Researcher: The target is Carboxypeptidase regulatory-like domain protein.

Target sequence: MAKTWLFAALLAFAFVGGCLNQEVSSEKGFLEGKVTIGPICPVERPDVPCPVPPEAYEARKVLVYAADKTNLVAEVHIDNSTGMYQTQLSPGVYVVDVTHSGVGGARSLPAQVTVESNKTVILDIDVDTGIR

Starting minibinder: QNYNYNFSDPRELVGSLKFILYQIKRLLEYEKYDMAERYVNEFFEIFKQNIDNLSSEDLSDILSRFIKIYEDYPDFFIEFFKQQ

Co-folded model of the target and the binder:
Amino acid sequence: MAKTWLFAALLAFAFVGGCLNQEVSSEKGFLEGKVTIGPICPVERPDVPCPVPPEAYEARKVLVYAADKTNLVAEVHIDNSTGMYQTQLSPGVYVVDVTHSGVGGARSLPAQVTVESNKTVILDIDVDTGIR
Amino acid sequence: QNYNYNFSDPRELVGSLKFILYQIKRLLEYEKYDMAERYVNEFFEIFKQNIDNLSSEDLSDILSRFIKIYEDYPDFFIEFFKQQ
């Protein structure tokens, strides 16, 4: 009775560890970064706040293409408060872009990134609003 | 050239319209009238192309935001519409 219970408990513990190892396996990596958007105000004034409004982030998404730039792999929302984005990707080479709208754009995009298993690649994106 | 947005995500459409209005407001606050005019043109181009894809709630919110800017800068918008 007691020996059988201890053996079953050891097997359950080993099974949990094995499943965890398989699910966290080195298959996926991460792409993340910060989206900065500006200028928001044409002139900086000490007494007038000029924060990036949430709708600036809502207006666009980060786009992840396979290396051929014809197969869209992911559309990644940008956090309305932090400007951060993150997605999990299989290891490989990708082309990252951002949805283009109206005036402005991102000169550094499209950009190629290489995602490696269990690693994070950081790509920060600067969106120029065109305000001068 | 005619801008053609394919907004598969209503969040991007609504966010784009709201952000352009925010930018117009900021430009008018700083008396950047030439640039504000370009942004008003862009706002109406997107709005016209996508009005059928806006919910009644989002349309009402967007129009309310536009009206508030118009109320603060009536001479600018009157002159803008005269030149159309």
């Amino acid at each position: 009775m007691a020996k059988t219970w201890l053996f079953a408990a050891l097997l359950a513990f080993a099974f949990v560890g094995g499943c965890l190892n398989q699910e966290v396996s080195s298959e996926k990596g991460f792409l993340e970064g910060k989206v900065t958007i500006g200028p928001i105000c044409p002139v900086e004034r000490p007494d007038v706040p000029c924060p990036v409004p949430p709708e600036a982030y809502e207006a666009r998404k980060v786009l992840v293409y396979a290396a051929d730039k014809t197969n869209l792999v992911a559309e990644v929302h940008i956090d309305n408060s932090t400007g951060m984005y993150q997605t999990q990707l299989s290891p490989g080479v990708y082309v990252v872009d951002v949805t283009h709208s109206g005036v402005g754009g991102a000169r550094s995009l499209p950009a190629q990134v290489t995602v490696e298993s269990n690693k994070t690649v950081i790509l920060d994106i600067d969106v120029d609003t065109g305000i001068r | 050239q005619n801008y053609n947005y394919n907004f598969s995500d209503p969040r991007e459409l609504v966010g784009s319209l709201k952000f352009i209005l925010y930018q117009i407001k900021r430009l008018l606050e700083y008396e950047k009238y030439d640039m504000a005019e370009r942004y008003v043109n862009e706002f109406f181009e997107i709005f016209k192309q996508n009005i059928d894809n806006l919910s009644s709630e989002d349309l009402s919110d967007i129009l309310s935001r536009f009206i508030k800017i118009y109320e603060d800068y009536p001479d600018f918008f009157i002159e803008f519409f005269k030149q159309q």

Modeller: All structures and binding outcomes here are computed, not measured.

Researcher: Is Tyr5→Ser/Glu12→His/Tyr22→Leu/Tyr30→Gln in the binder a gain or a loss?

Modeller: A large predicted loss, so the starting design remains the baseline. On the binder's first helix, Glu12 forms a salt bridge with target Lys61 and a hydrogen bond with Thr99; histidine makes neither. Further along, Tyr30 lies against target Cys41, Pro42, Val43 and Arg45, while glutamine reaches only Pro42 and Val43. Either change could be costly.

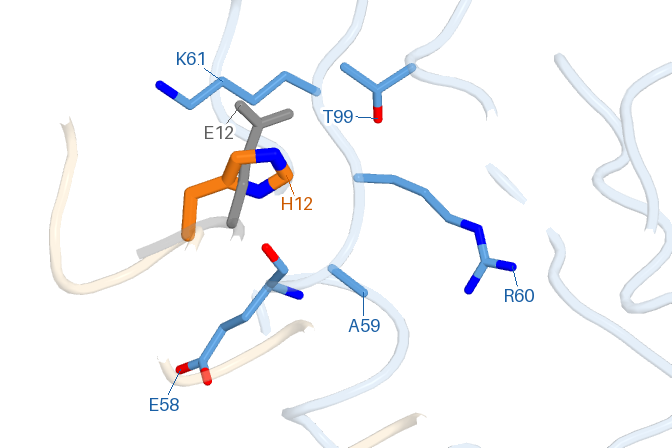
Glu12→His near target Glu58, Lys61 and Thr99, with the old side chain gray, the new one orange and target residues blue. Dashes in these pictures mark polar contacts in a single prediction; the description keeps to bonds found in a majority of the models.

Researcher: After Arg11→Met/Arg26→Tyr/Tyr30→Lys, how well does it bind?

Modeller: Far less well, by prediction. Met11 loses arginine's hydrogen bond to target His77, while Tyr26 still touches Cys41. Lys30 meets only target Pro42, suggesting that a flexible chain covers this loop less well than a flat ring.

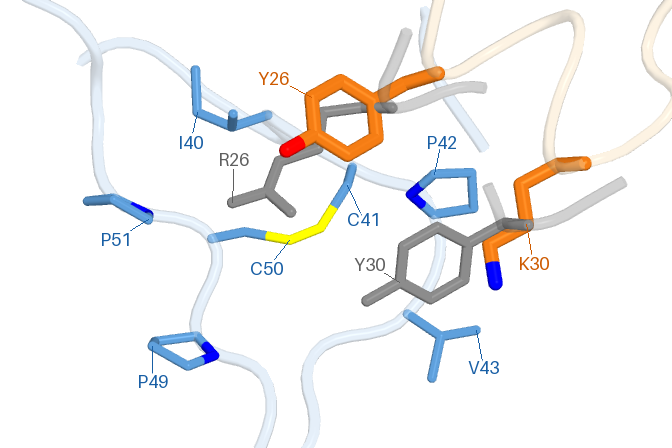
Arg26→Tyr and Tyr30→Lys beside target Cys41, Pro42 and Val43.

Researcher: Before I order Glu12→Val/Glu37→Ser/Tyr39→Phe, does it hurt binding?

Modeller: No, it is predicted to help, and becomes the baseline. The contacts don't explain why. Val12 gives up the salt bridge and hydrogen bonds, merely resting against target Lys61. On the second helix, Phe39 keeps target Val103 and Ile131 but loses the hydrogen bond to Thr129's backbone. Position 37 has no lasting contact either way.

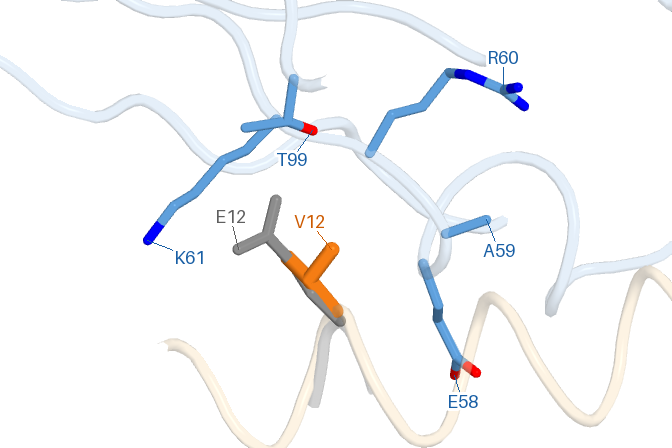
Glu12→Val near target Ala59, Arg60, Lys61 and Thr99.

Researcher: Does Phe7→Tyr/Asp9→Gln/Arg26→Ala/Arg65→Lys compromise binding relative to that baseline?

Modeller: Yes, in the model it does. Two salt bridges disappear: binder Asp9 to target Lys61, and Arg65, on the third helix, to target Glu55. Gln9 hydrogen-bonds to target Glu75 instead, and Ala26 loses Cys41. The missing charge pairs are a plausible cause.

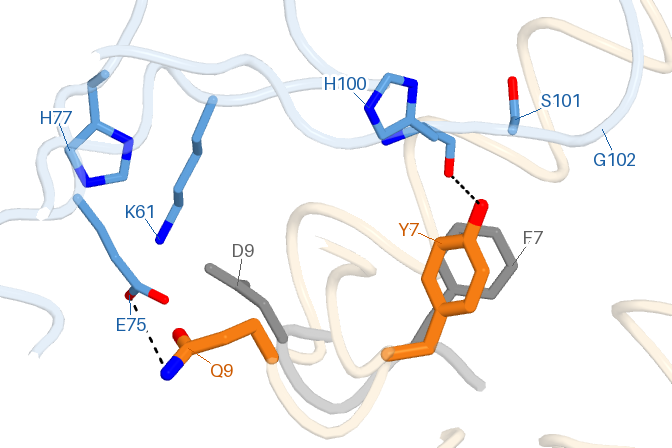
Asp9→Gln and Phe7→Tyr near target Lys61, Glu75 and Ser101.

Researcher: Is Ile20→Tyr/Tyr22→Ile/Tyr30→Arg a gain or a loss?

Modeller: A heavy predicted loss, with no reliable placement on the target. Binder Ile20 has no stable contact to lose, but Tyr22 normally rests on target Pro53, and Tyr30 on the loop around Pro42. Aromatic rings pack well against proline, so removing both may matter.

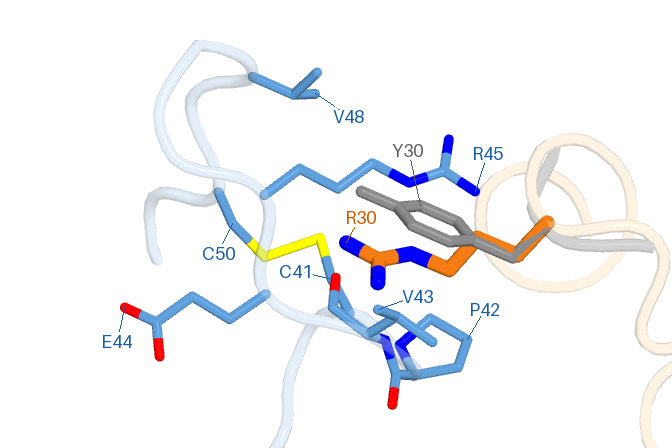
Tyr30→Arg overlaid on the baseline pose, near target Pro42, Val43 and Arg45.

Researcher: How well does Phe7→Tyr/Val12→Thr/Lys32→Tyr bind?

Modeller: Probably about as well as the baseline, which stays. Tyr7 hydrogen-bonds to the backbone of target Gly102, Thr12 adds target Ala59 and Arg60, and Tyr32 adds Val43. Binder Phe19 loses target Ala59. Extra contacts evidently need not improve the prediction.

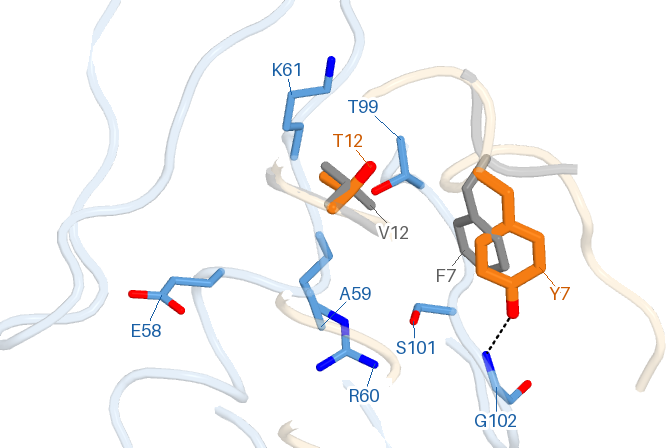
Val12→Thr and Phe7→Tyr near target Ala59, Lys61 and Gly102.

Researcher: Would Tyr3→Ser/Tyr22→Phe/Tyr30→Met/Glu42→Gln hurt binding?

Modeller: Yes, predicted binding suffers badly. Ser3 loses target His100, and Gln42 only grazes Gly102. Phe22 keeps target Pro53 and adds Ile40, but Met30 loses Cys41 and Val43. I infer that being hydrophobic may not suffice at position 30, where the ring's breadth seems useful.

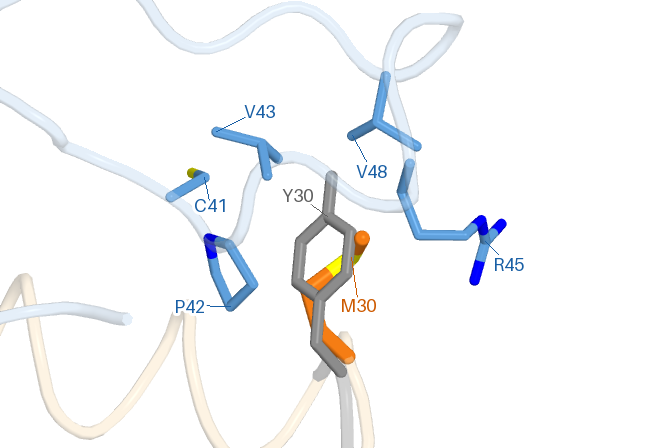
Tyr30→Met beside target Cys41, Pro42, Val43 and Arg45.

Researcher: Does Phe19→Tyr/Tyr22→Ala/Leu27→Val/Phe39→Leu compromise binding?

Modeller: Yes, severely, according to the prediction. Binder Phe19 sits among target Ile40, Pro53, Glu55, Ala56, Ala59 and Thr129. Tyrosine loses Ile40 and Thr129, perhaps because its hydroxyl fits poorly there. The other mutations shrink side chains: Ala22 leaves target Pro53, Val27 leaves Ile131, and Leu39 scarcely reaches Ile131. Hydrophobic packing thins across both helices.

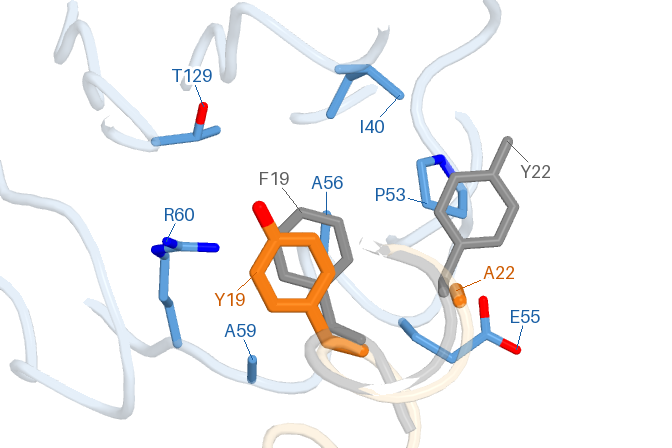
Phe19→Tyr and Tyr22→Ala near target Ile40, Pro53 and Thr129.

Researcher: Gain or loss for Phe19→Tyr/Arg26→Asp/Phe39→Met?

Modeller: A large computed loss, and the pose is too uncertain to read new contacts. The mutations disturb binder Phe19's site again, reverse the charge beside target Cys41, and remove the ring against target Val103 and Ile131. Their effects can't be separated.

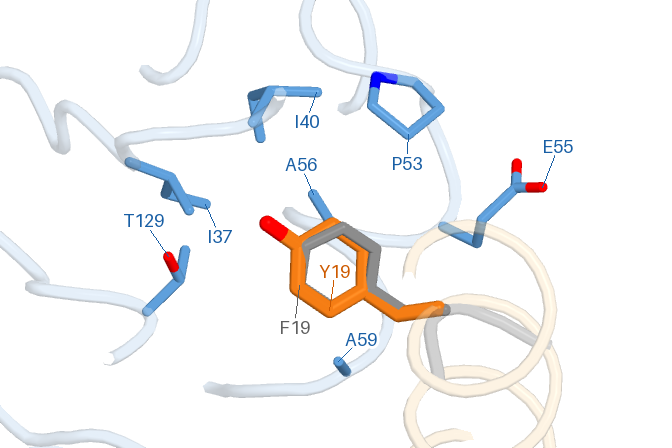
Phe19→Tyr superimposed on the baseline pose, among target Ile37, Ile40, Pro53 and Ala56.

Researcher: After Gly15→His/Phe19→His/Ile46→Thr/Arg65→Asn, how well does it bind?

Modeller: Probably far less well, again without a trustworthy pose. His15 adds bulk where glycine skims target Glu55, Glu58 and Ala59, and His19 brings a polar ring to a largely hydrophobic site. Asn65 cannot supply arginine's salt bridge to target Glu55. Binder Ile46 has no regular target contact to lose.

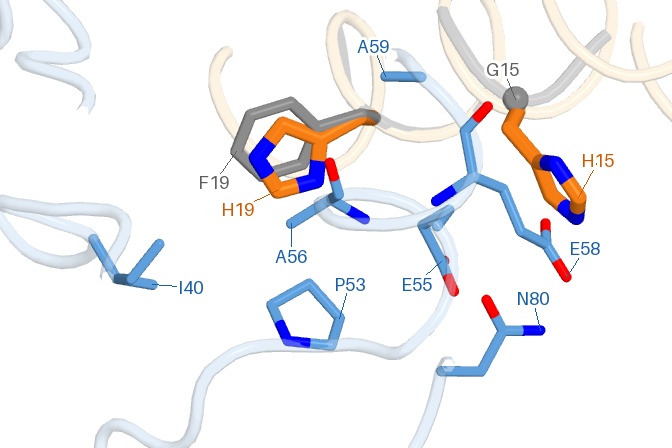
Phe19→His and Gly15→His overlaid on the baseline pose, near target Ile40, Glu55 and Ala59.

Researcher: Before I order Asp9→Glu/Val12→Tyr/Gly15→Val/Tyr30→Met, does it hurt?

Modeller: Yes, predicted binding drops sharply, and no dependable complex emerges. Binder positions 9, 12 and 15 all grow beside the target stretch from Glu55 to Lys61, which might crowd it. Tyr30's ring is also gone, so crowding is only one possibility.

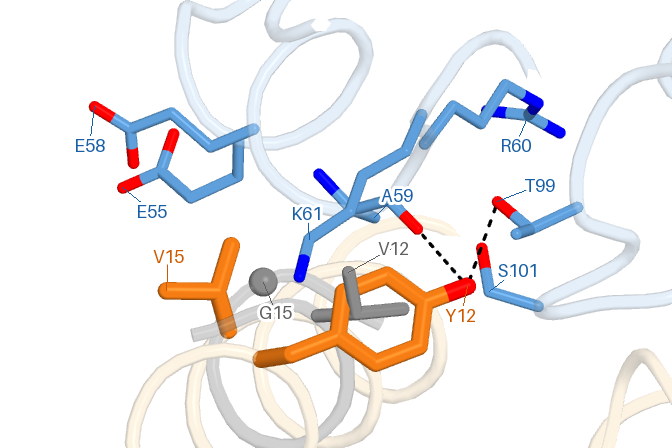
Val12→Tyr and Gly15→Val near target Glu55, Ala59 and Lys61.

Researcher: Does Tyr3→Ser/Leu27→Ile/Glu42→Phe compromise binding?

Modeller: Yes, it is predicted to bind less well. Ile27 retains target Pro42 and Ile131, and Phe42 keeps Gly102 while adding Val103. Ser3 loses target His100, the only apparent subtraction, though that doesn't establish it as the cause.

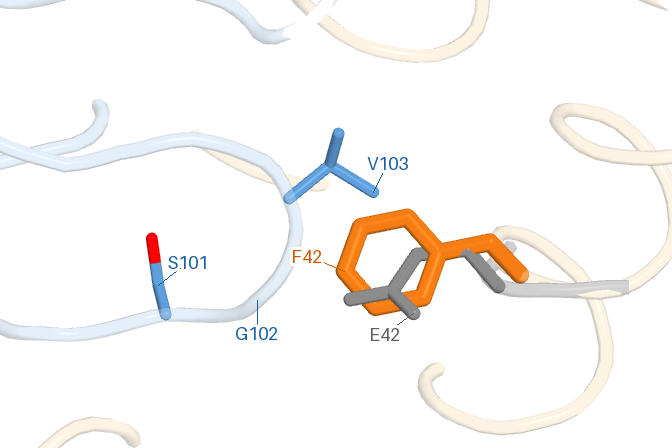
Glu42→Phe beside target Ser101, Gly102 and Val103.

Researcher: Is Gly15→Ala/Tyr22→Ile/Tyr30→Lys a gain or a loss?

Modeller: A major predicted loss, with no convincing pose. Ala15 adds just a methyl group, while the other mutations remove the rings against target Pro53 and Pro42. Losing both tyrosines also accompanies an unreliable pose in round 5, so I suspect them more than the alanine.

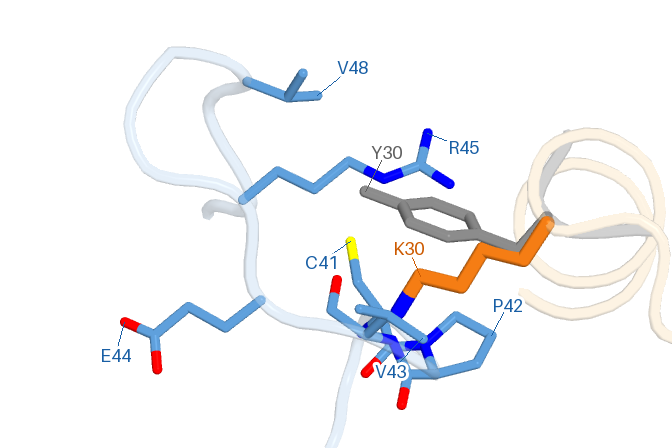
Tyr30→Lys superimposed on the baseline pose, near target Cys41, Pro42 and Val43.

Researcher: How well does Val12→Glu/Gly15→Ala/Ser16→Glu/Met35→Gln bind?

Modeller: Better, by prediction, and it becomes the baseline. The restored Glu12 forms a salt bridge with target Lys61 and hydrogen bonds with Thr99 and His100. Glu16 trades serine's backbone hydrogen bond to target Ala59 for a salt bridge with Arg60, so two acids now face neighbouring basic residues.

Ala15 nestles against target Glu55, Glu58 and Ala59, and alanine also favors a helix more than glycine does. Gln35 gives up target Ile131 but hydrogen-bonds to Arg132's backbone. All four could contribute, and none is isolated.

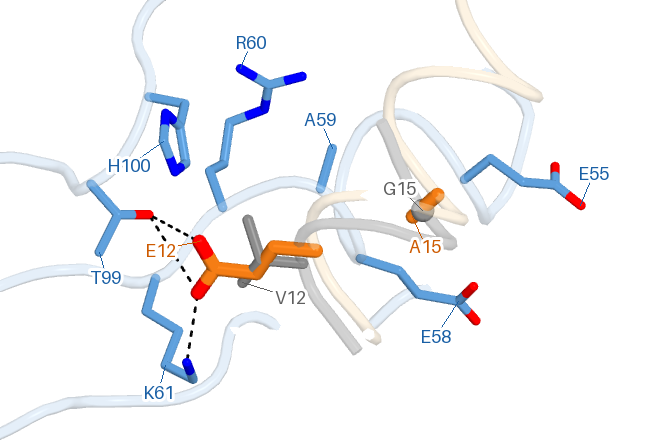
Val12→Glu and Gly15→Ala near target Ala59, Lys61, Thr99 and His100.

Researcher: Would Arg11→Asn/Glu12→Asn/Glu42→Phe hurt binding?

Modeller: Yes, modelled binding suffers. Shorter, neutral Asn12 bonds to target Glu58's backbone and loses Lys61, Thr99 and His100. Binder Glu16's salt bridge to target Arg60 also goes. Contacts at binder positions 11 and 42 hardly change, pointing toward the lost polar network.

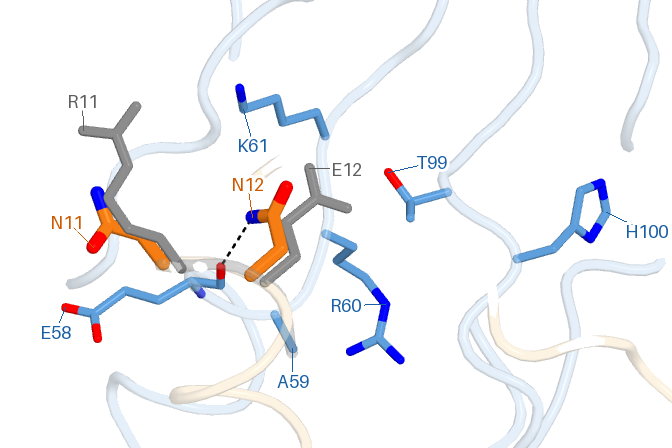
Glu12→Asn and Arg11→Asn near target Glu58, Lys61 and Thr99.

Researcher: Does Glu16→Trp/Arg26→Leu/Tyr30→Trp/Lys32→Trp compromise binding relative to the baseline?

Modeller: Yes, greatly, in the prediction. Trp16 forfeits the salt bridge to target Arg60, and Leu26 the hydrogen bond that arginine now makes to Pro49's backbone. Trp32 reaches more of the target, but Trp30 loses Cys41 and Arg45, and binder Glu12 loses target Thr99. Larger rings apparently don't compensate.

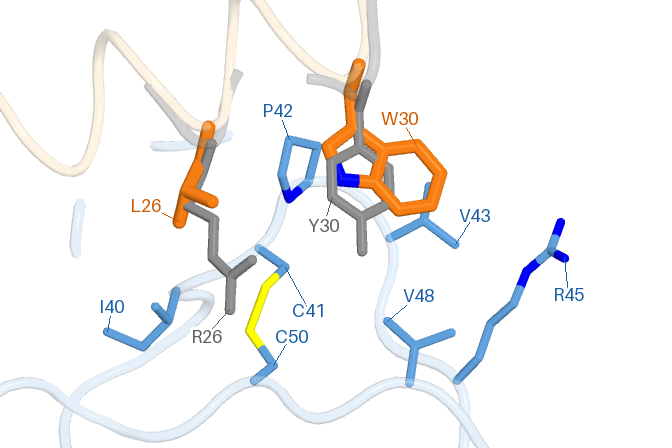
Tyr30→Trp and Arg26→Leu beside target Ile40, Cys41, Pro42 and Arg45.

Researcher: Gain or loss for Phe7→Ser/Ala15→Arg/Lys18→Asn/Gln23→Thr?

Modeller: A steep predicted loss, and the binder shifts. Arg15 touches only target Glu58, suggesting it is too large for alanine's spot despite the nearby acids. Ser7 loses target His100, and Asn18 only brushes Glu55. Binder Asp9 loses its salt bridge to target Lys61, while Glu12 ends up near the like-charged target Glu75.

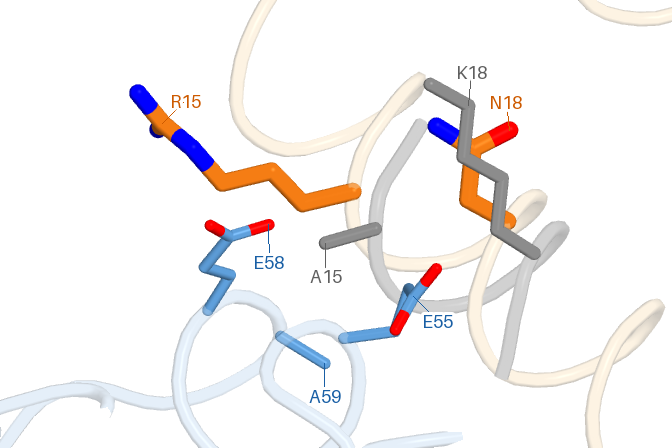
Ala15→Arg and Lys18→Asn beside target Glu55, Glu58 and Ala59.

Researcher: After Glu12→Asp/Ala15→Ile/Tyr22→Glu, how well does it bind?

Modeller: Probably much less well. Asp12 keeps the salt bridge to target Lys61 but loses Thr99 and His100, presumably for lack of reach. Glu22 leaves target Pro53. Ile15 retains alanine's partners, yet binder Lys18 loses target Glu55 and Phe19 loses target Ile37, so its bulk may disturb neighbours.

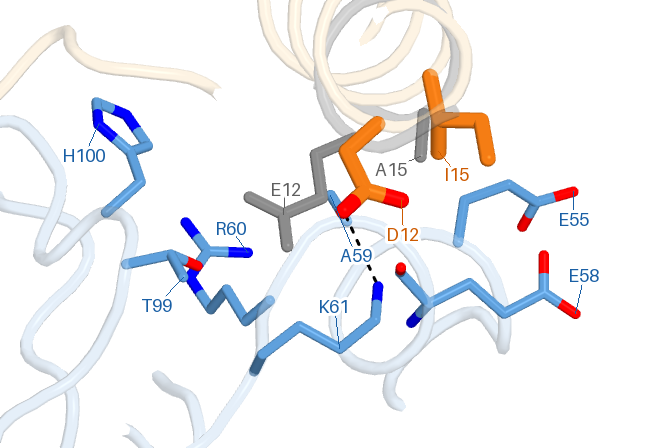
Glu12→Asp and Ala15→Ile near target Glu55, Lys61, Thr99 and His100.

Researcher: Before I order Glu12→Gln/Ala15→Leu/Phe19→Tyr/Tyr22→Pro, does it hurt binding?

Modeller: Yes, predicted binding suffers greatly, and the pose moves. Gln12 has no charge to pair with target Lys61, Leu15 loses target Glu55, and Tyr19 keeps only Glu55 and Ala56. Pro22 loses target Pro53 and may also distort the binder's first helix.

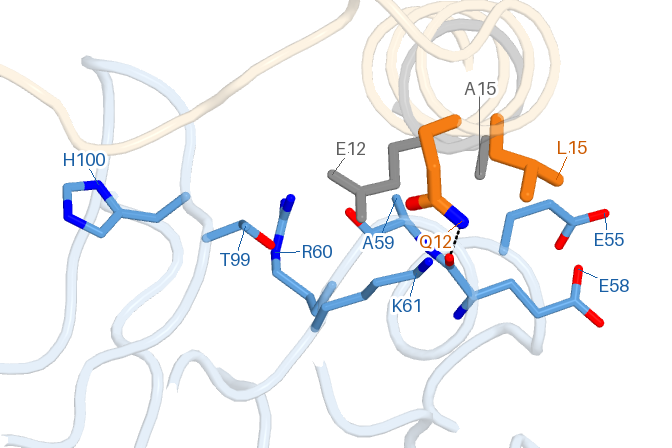
Glu12→Gln and Ala15→Leu near target Glu58, Ala59 and Lys61.

Researcher: Which design is best overall?

Modeller: The one from round 14, predicted to bind far better than the start, with a confidently modelled interface. It carries Gly15→Ala/Ser16→Glu/Met35→Gln/Glu37→Ser/Tyr39→Phe, with position 12 back to glutamate.

Final sequence: QNYNYNFSDPRELVAELKFILYQIKRLLEYEKYDQASRFVNEFFEIFKQNIDNLSSEDLSDILSRFIKIYEDYPDFFIEFFKQQ

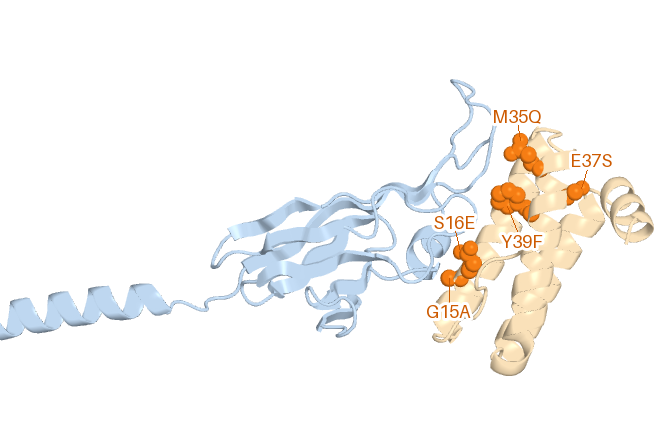
The final complex, with the target pale blue, the binder pale orange and side chains that differ from the start as orange spheres.

Researcher: What does this target want from a binder?

Modeller: The predictions favor an aromatic face on the binder's first helix: Phe19 among target Ile37, Ile40, Pro53 and Ala56, Tyr22 on target Pro53, and Tyr30 along the loop from Cys41 to Arg45. Every variant replacing one of these fares far worse, though always with other mutations present. Binder Leu27 and Phe39 add hydrophobic cover for target Ile131, and Gln35 bonds to target Arg132's backbone.

They also favor acids at binder positions 9, 12 and 16, facing target Lys61 and Arg60. Glutamate makes the fullest network at 12, although valine and threonine appear in competitive designs. Position 15 seems to need something small, with alanine in the best design.

They argue against bulk at 15, a hydroxyl or polar ring at 19, giving up either tyrosine, and trading salt bridges for large hydrophobic side chains.